Variants of a minibinder against futalosine hydrolase

The starting design was a 67-residue minibinder modelled against futalosine hydrolase from Desulfoluna. All structures and binding effects here were computed, not measured, and could be mistaken.

Target sequence: MSPILILAAVHAELAPMLARLDSPEPMNIAGRTAFTATMGNKKLIALVGGPGAVNTAQALTAAIEHLSPSLIVQTGCAGGFAEAGVSVGDVAVATEEIDIHMGLEADTEEKSVRLAPLPFALMERNGKEYRHRFLLDRDLAGDAMAAIRNRGLSGFHLHKGSFVSGSTITATQARAKSLFTLYCPVMESMEGAAAAHIALHYGIPFLEIRGASNLVGARNRDAWNLPLAFENSCACLMAVLQETM

Starting binder sequence: MTEQKLAQILYLVILAVSDDKDDPRSPEPIAAAEKLIAQFIPPGSEDYDKVLQAYKDFAEEYAKENS

In silico complex, binder last:
Amino acid sequence: MSPILILAAVHAELAPMLARLDSPEPMNIAGRTAFTATMGNKKLIALVGGPGAVNTAQALTAAIEHLSPSLIVQTGCAGGFAEAGVSVGDVAVATEEIDIHMGLEADTEEKSVRLAPLPFALMERNGKEYRHRFLLDRDLAGDAMAAIRNRGLSGFHLHKGSFVSGSTITATQARAKSLFTLYCPVMESMEGAAAAHIALHYGIPFLEIRGASNLVGARNRDAWNLPLAFENSCACLMAVLQETM
Amino acid sequence: MTEQKLAQILYLVILAVSDDKDDPRSPEPIAAAEKLIAQFIPPGSEDYDKVLQAYKDFAEEYAKENS
Repeated sequence: MSPILILAAVHAELAPMLARLDSPEPMNIAGRTAFTATMGNKKLIALVGGPGAVNTAQALTAAIEHLSPSLIVQTGCAGGFAEAGVSVGDVAVATEEIDIHMGLEADTEEKSVRLAPLPFALMERNGKEYRHRFLLDRDLAGDAMAAIRNRGLSGFHLHKGSFVSGSTITATQARAKSLFTLYCPVMESMEGAAAAHIALHYGIPFLEIRGASNLVGARNRDAWNLPLAFENSCACLMAVLQETM
Repeated sequence: MTEQKLAQILYLVILAVSDDKDDPRSPEPIAAAEKLIAQFIPPGSEDYDKVLQAYKDFAEEYAKENS
């Protein structure tokens, strides 16, 4: 039975799901902590991949080679873009992953988030070239949105849209505004573009669901809520896993 | 709890309590760190004290680098 692989950067992002599963068993995948469990007739592997693109790529590649998963779901927290209408505690399903650190640095002396595209594809699959944008499976994202809406969850809003991934966490309102102007994203994280890239390389269906722990911009600790983001992303993920996939 | 899990909790604590306008050694970010650690680790445990001390060590190192 090919498992569904659930990937998050840190254990705390998976903990609410693990608490709901029947007797999850620890396992190790290439030096990474993971857990195996069943849900109905589905086999689940929850993998703690580590933060950032390099950790994600190593963890996901190893898991794919060992387990041959039928579906990969990236979950966890993210920064929400207030200009996209995201509030702390909201959940989003990705329709696209954009690597904001993959490109040619602009030839202006002003420091800018704008990057020129690379002159080569990072990946090609089925006649499609991918540079820094990974368009995700829209039918899969749509099915996930429907499953979540049918569950009737309350206390937050559900979004879908582009996610940005980077190797830094945005610290200024000016950078947040520039990213929104360029890409119109709903979420910012550190893992999703790497996960999407690897999943596409192997031709495995990929879904990303994240909860907003904070708003992208100037750091404000009073505005962060990690437990809420973890609980709400978990509730949405469980809704998706419990529906026919 | 493993050292890897404790390091992951510290990572989340630093992310969530950081505010460029405050000295991280001051009472407000320390109180926020205490509250956030308590959501993952029981106060009074050895693991709790380790993570709280690691946050304070981070705060001192940050101040040295930015003095």

The binder's first helix lay along target Val10, His11, Pro51, Ile169, Trp224, Leu226 and Phe230. In the following loop, Asp20 formed a salt bridge with target Arg219, while Asp19 and Asp22 paired with target Arg221. From the second helix, Glu28 and Pro29 also met Arg221, and Gln39 and Phe40 rested on target Pro227 and Phe230, respectively.

With p.Asp19Tyr in the loop and p.Glu28Tyr in the second helix, the binder was predicted to grip the target worse than the starting design, which remained the current lead. Both acids had formed salt bridges with target Arg221, which neutral tyrosines cannot do. That was a plausible cause, though the variant had no reliable pose to confirm it.

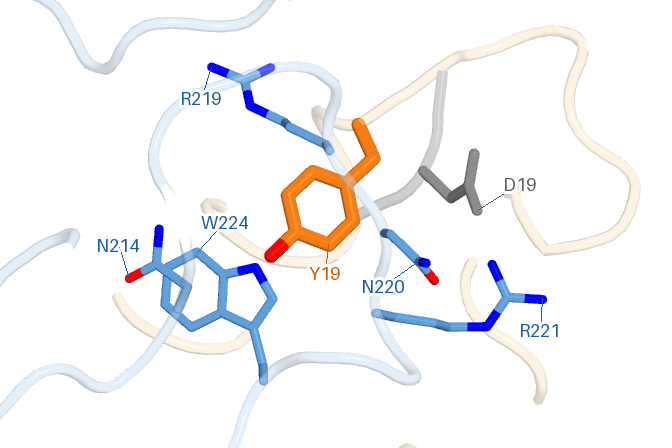
The p.Asp19Tyr swap, laid onto the earlier design's pose near target Arg219 and Arg221, with the old side chain gray, the new one orange and target residues blue. Here and below, any dashes link polar atoms that lie close in one sampled model; a bond that most other predictions lack is treated as absent in the text.

In the first helix, p.Gln8Lys with p.Tyr11Leu was computed to disfavor binding. Binder Gln8 had hydrogen-bonded to the backbone of target His11, and Tyr11 had covered target Val10 and Pro51. The new contacts were uncertain, but lysine's side chain cannot accept a hydrogen bond and leucine offers less surface, so either could have contributed.

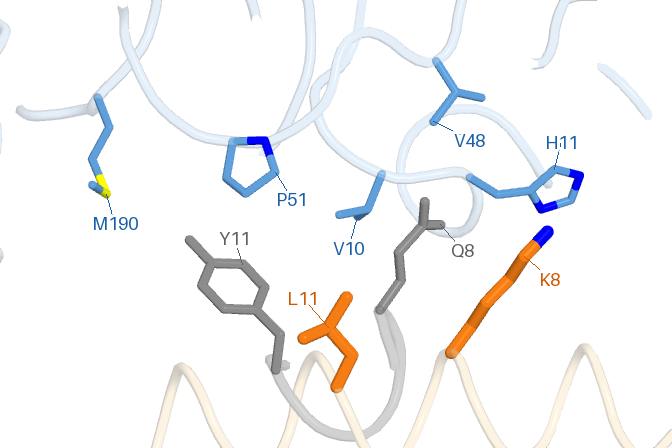
The p.Gln8Lys and p.Tyr11Leu swaps beside target Val10, His11 and Pro51.

What p.Leu12Met did was reduce predicted binding. Leu12, in the first helix, had nestled among target Val10, Leu226 and Phe230. Methionine could not be placed with confidence; a branched, less flexible side chain may simply have fitted this hydrophobic patch better.

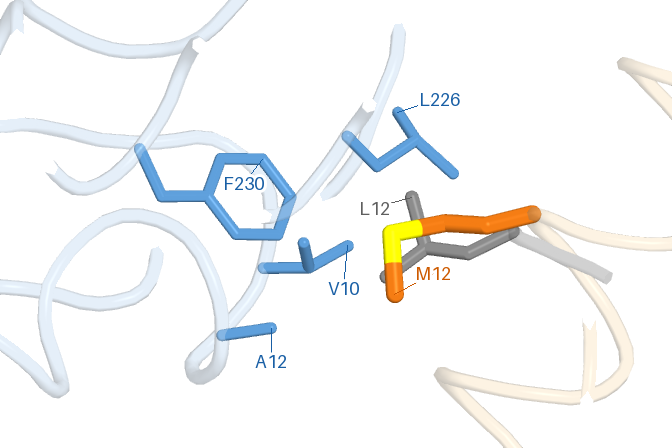
The p.Leu12Met swap among target Val10, Leu226 and Phe230.

According to the prediction, the p.Ser18Phe variant bound far better than the current lead, and it took over. The loop serine had only grazed target Arg219 and Arg221, whereas phenylalanine lay against Arg219. An aromatic ring suits arginine's long chain and flat, charged tip. This apparently outweighed losing the contacts of binder Asp19 and Pro29 with Arg221, and bringing Glu28 near the like-charged target Asp222.

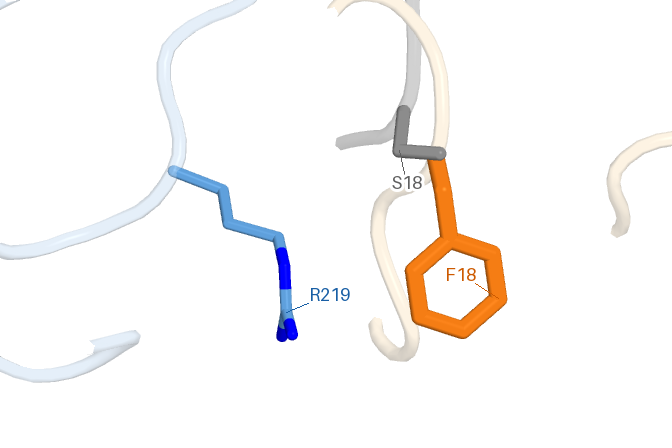
The p.Ser18Phe swap beside target Arg219.

With p.Val17Tyr and p.Asp22Glu, the modelled grip was far worse than the current lead's. Val17, ending the first helix, had made a backbone hydrogen bond to target Arg221, and loop Asp22 a salt bridge to it. No dependable pose emerged. Since the charge was preserved, added bulk or reach was the likelier problem.

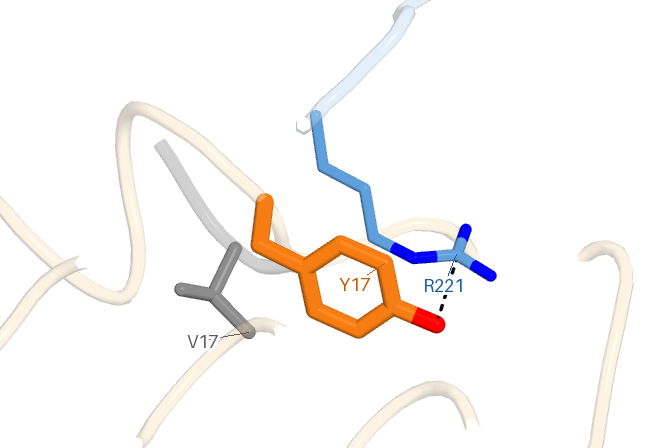
The p.Val17Tyr swap beside target Arg221.

Combining p.Gln4Arg in the first helix with p.Glu28His in the second strongly disfavored predicted binding. Gln4 had only brushed target Thr33, while Glu28 had paired with target Arg221. Mostly neutral histidine would probably forfeit that salt bridge, but the pose was uncertain and neither swap was tested alone.

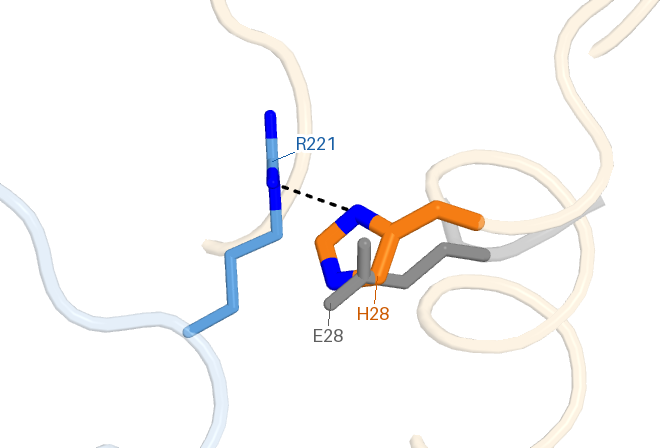
The p.Glu28His swap beside target Arg221.

The effect of p.Ala16Gln with p.Asp22Trp was to reduce computed binding sharply. Ala16, in the first helix, had sat against target Trp224, and Asp22 had paired with target Arg221. Crowding by glutamine and loss of the salt bridge were both plausible, with no trustworthy pose to check them against.

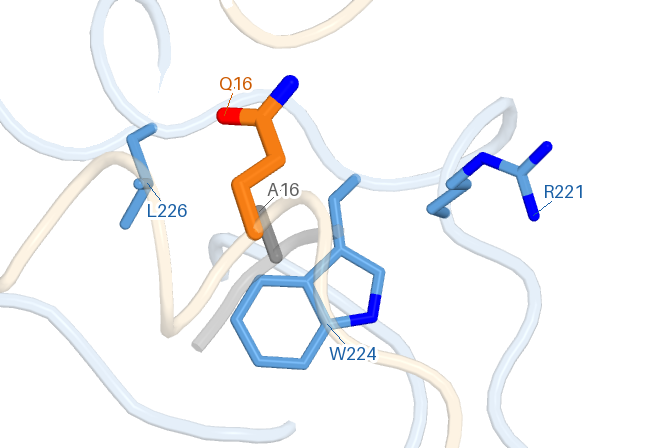
The p.Ala16Gln swap near target Arg221, Trp224 and Leu226.

The design carrying p.Ala16Tyr and p.Pro29Trp was predicted to bind far worse than the current lead. Large rings replaced the alanine against target Trp224 and a second-helix proline that scarcely reached target Arg221. Its placement was unresolved. Both designs enlarging position 16 had now fared badly, suggesting little room there, although each carried another swap.

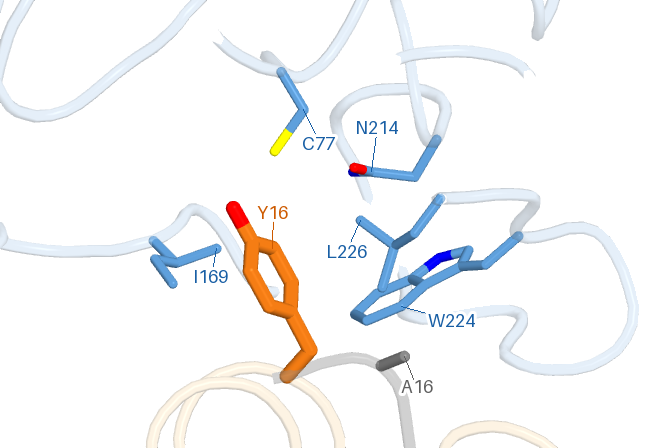
The p.Ala16Tyr swap near target Ile169, Trp224 and Leu226.

With p.Lys5Gln and p.Leu36Met, the binder was expected to grip better, and it became the current lead. In the first helix, Gln5 kept lysine's packing against target His11 and added a hydrogen bond to it. In the second, Leu36 had rested on target Leu226, while methionine only skimmed Leu226 and Trp224. The hydrogen bond offered one explanation, but the swaps were not separated.

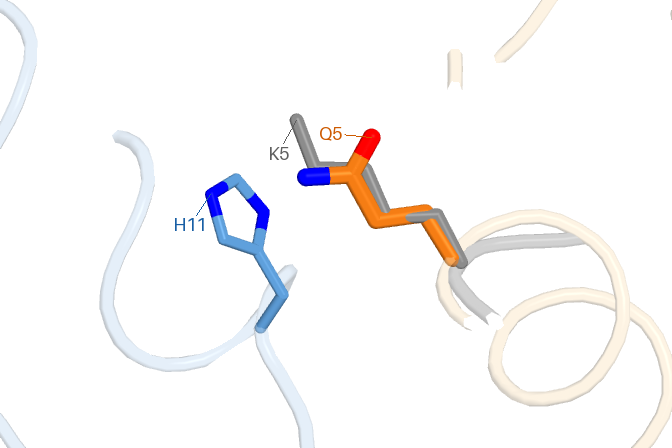
The p.Lys5Gln swap beside target His11.

Within the first helix, p.Gln8Glu with p.Leu15Ile favored modelled binding, and both joined the current lead. Glu8 kept the packing against target Val10 and the hydrogen bond to the His11 backbone, and Ile15, like leucine, met target Ile169 and Trp224. These unchanged contacts did not explain the gain, though a carboxylate can be a stronger hydrogen-bond acceptor than an amide.

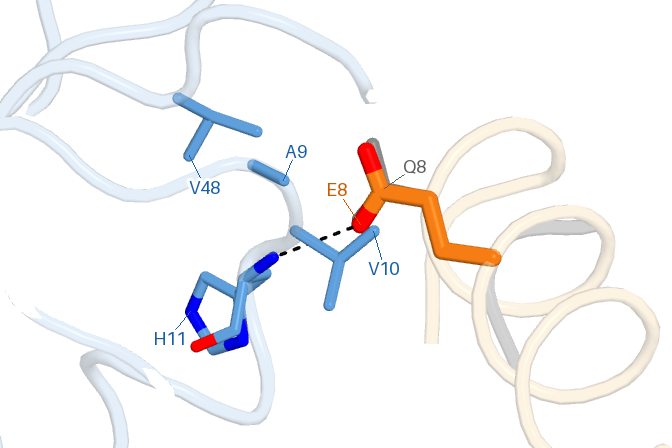
The p.Gln8Glu swap beside target Val10 and His11.

What p.Leu12Phe and p.Val17Phe did together was cut predicted binding steeply. Phe12 kept leucine's partners and reached target Cys77, and Phe17 leaned on target Arg221 in place of the backbone hydrogen bond. Binder Glu8 and Met36 gained contacts, but Gln4 lost a hydrogen bond to target Thr33, Tyr11 left target Val10, and Ile15 left target Trp224. The larger rings may have unseated the first helix.

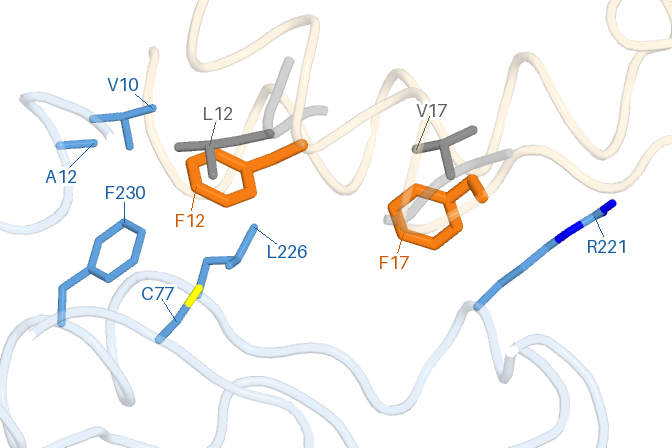
The p.Leu12Phe and p.Val17Phe swaps with target Val10, Cys77, Arg221, Leu226 and Phe230.

According to the prediction, the variant with p.Glu8Asp and p.Ile15Phe bound far worse than the current lead. The shorter Asp8 kept glutamate's contacts, while Phe15 held target Ile169 but traded Trp224 for Met190. Binder Ala32 gained contact with target Arg221, yet Phe18 and Asp20 both let go of target Arg219, and Gln4 lost its bond to target Thr33. The changes in the helix seemed to have disturbed the loop as well.

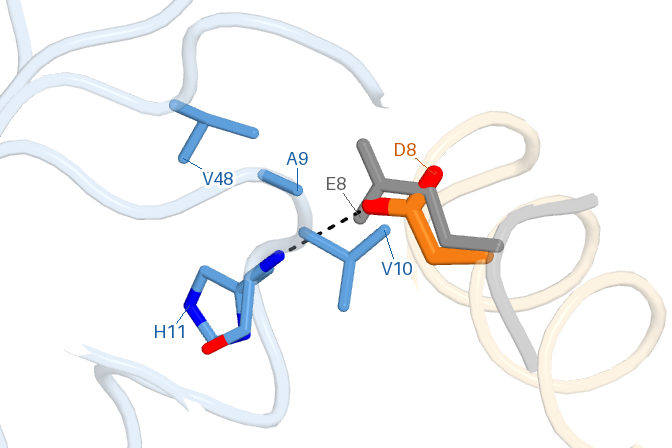
The p.Glu8Asp swap beside target Val10 and His11.

With p.Glu8Phe alone, the computed grip was far worse. The ring lay against target Val10, Val48 and Pro51, but the hydrogen bond to the His11 backbone was gone. Extra hydrophobic contact apparently could not replace that polar anchor.

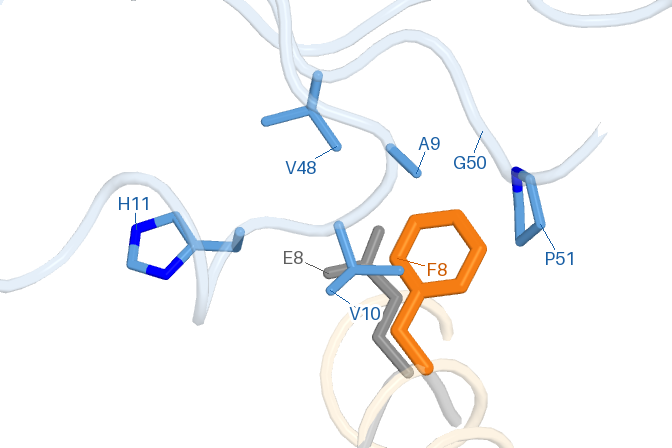
The p.Glu8Phe swap among target Val10, His11, Val48 and Pro51.

Pairing p.Glu8Gln with p.Tyr11Leu disfavored predicted binding. The restored Gln8 made the same contacts as glutamate, while Leu11 kept target Pro51 but no longer reached Val10. The smaller side chain, the missing charge or both could have been responsible.

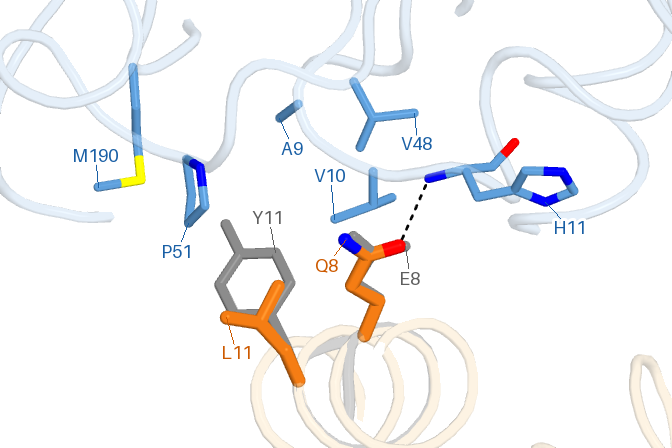
The p.Glu8Gln and p.Tyr11Leu swaps near target Val10, His11 and Pro51.

The effect of p.Gln5Thr with p.Tyr11Leu was to reduce modelled binding greatly. In the current lead Gln5 still lay against target His11, though without its earlier hydrogen bond; the shorter threonine hardly reached it. Leu11 again lost target Val10, so both swaps thinned the packing on the same target loop, a likely reason for the drop.

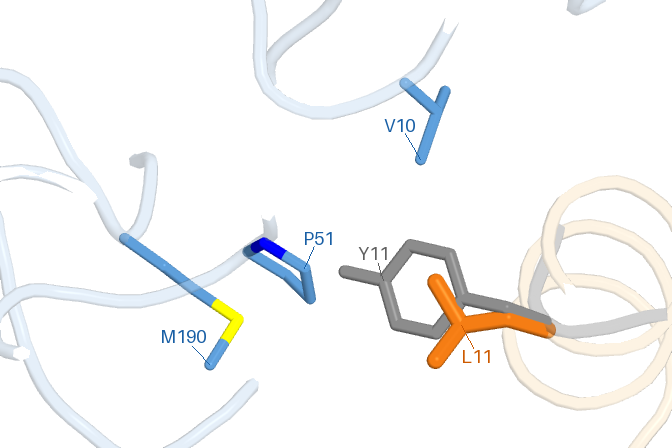
The p.Tyr11Leu swap near target Val10, Pro51 and Met190.

The best design overall carried p.Lys5Gln, p.Gln8Glu, p.Leu15Ile, p.Ser18Phe and p.Leu36Met. It was predicted to bind far better than the starting design, with a confidently modelled interface.

Final binder sequence: MTEQQLAEILYLVIIAVFDDKDDPRSPEPIAAAEKMIAQFIPPGSEDYDKVLQAYKDFAEEYAKENS

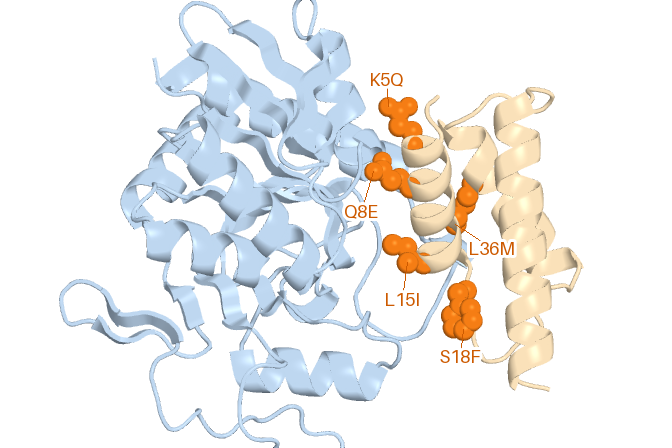
The whole final complex, with the target pale blue, the binder pale orange and side chains that differ from the start as orange spheres.

For this target, the predictions favored a closely fitted first helix followed by an acidic loop bearing an aromatic ring. Single swaps gave the clearest evidence: phenylalanine at binder position 18 against target Arg219, a hydrogen-bonding side chain at 8 for the target His11 backbone, and leucine at 12 among target Val10, Leu226 and Phe230. Paired swaps supported Glu8 with Ile15 and Gln5 with Met36. Less directly, they supported keeping Tyr11 across target Val10 and Pro51, a small Ala16 against target Trp224, and acids at 22 and 28 for target Arg221. Binder Asp20, Gln39 and Phe40 also made contacts but were never varied.

The predictions argued against designs that added bulk at positions 12, 15, 16 or 17, put threonine at 5 or leucine at 11, or removed the acids facing target Arg221. Reaching more target residues did not help when it cost the polar anchor at position 8 or the fit of the first helix.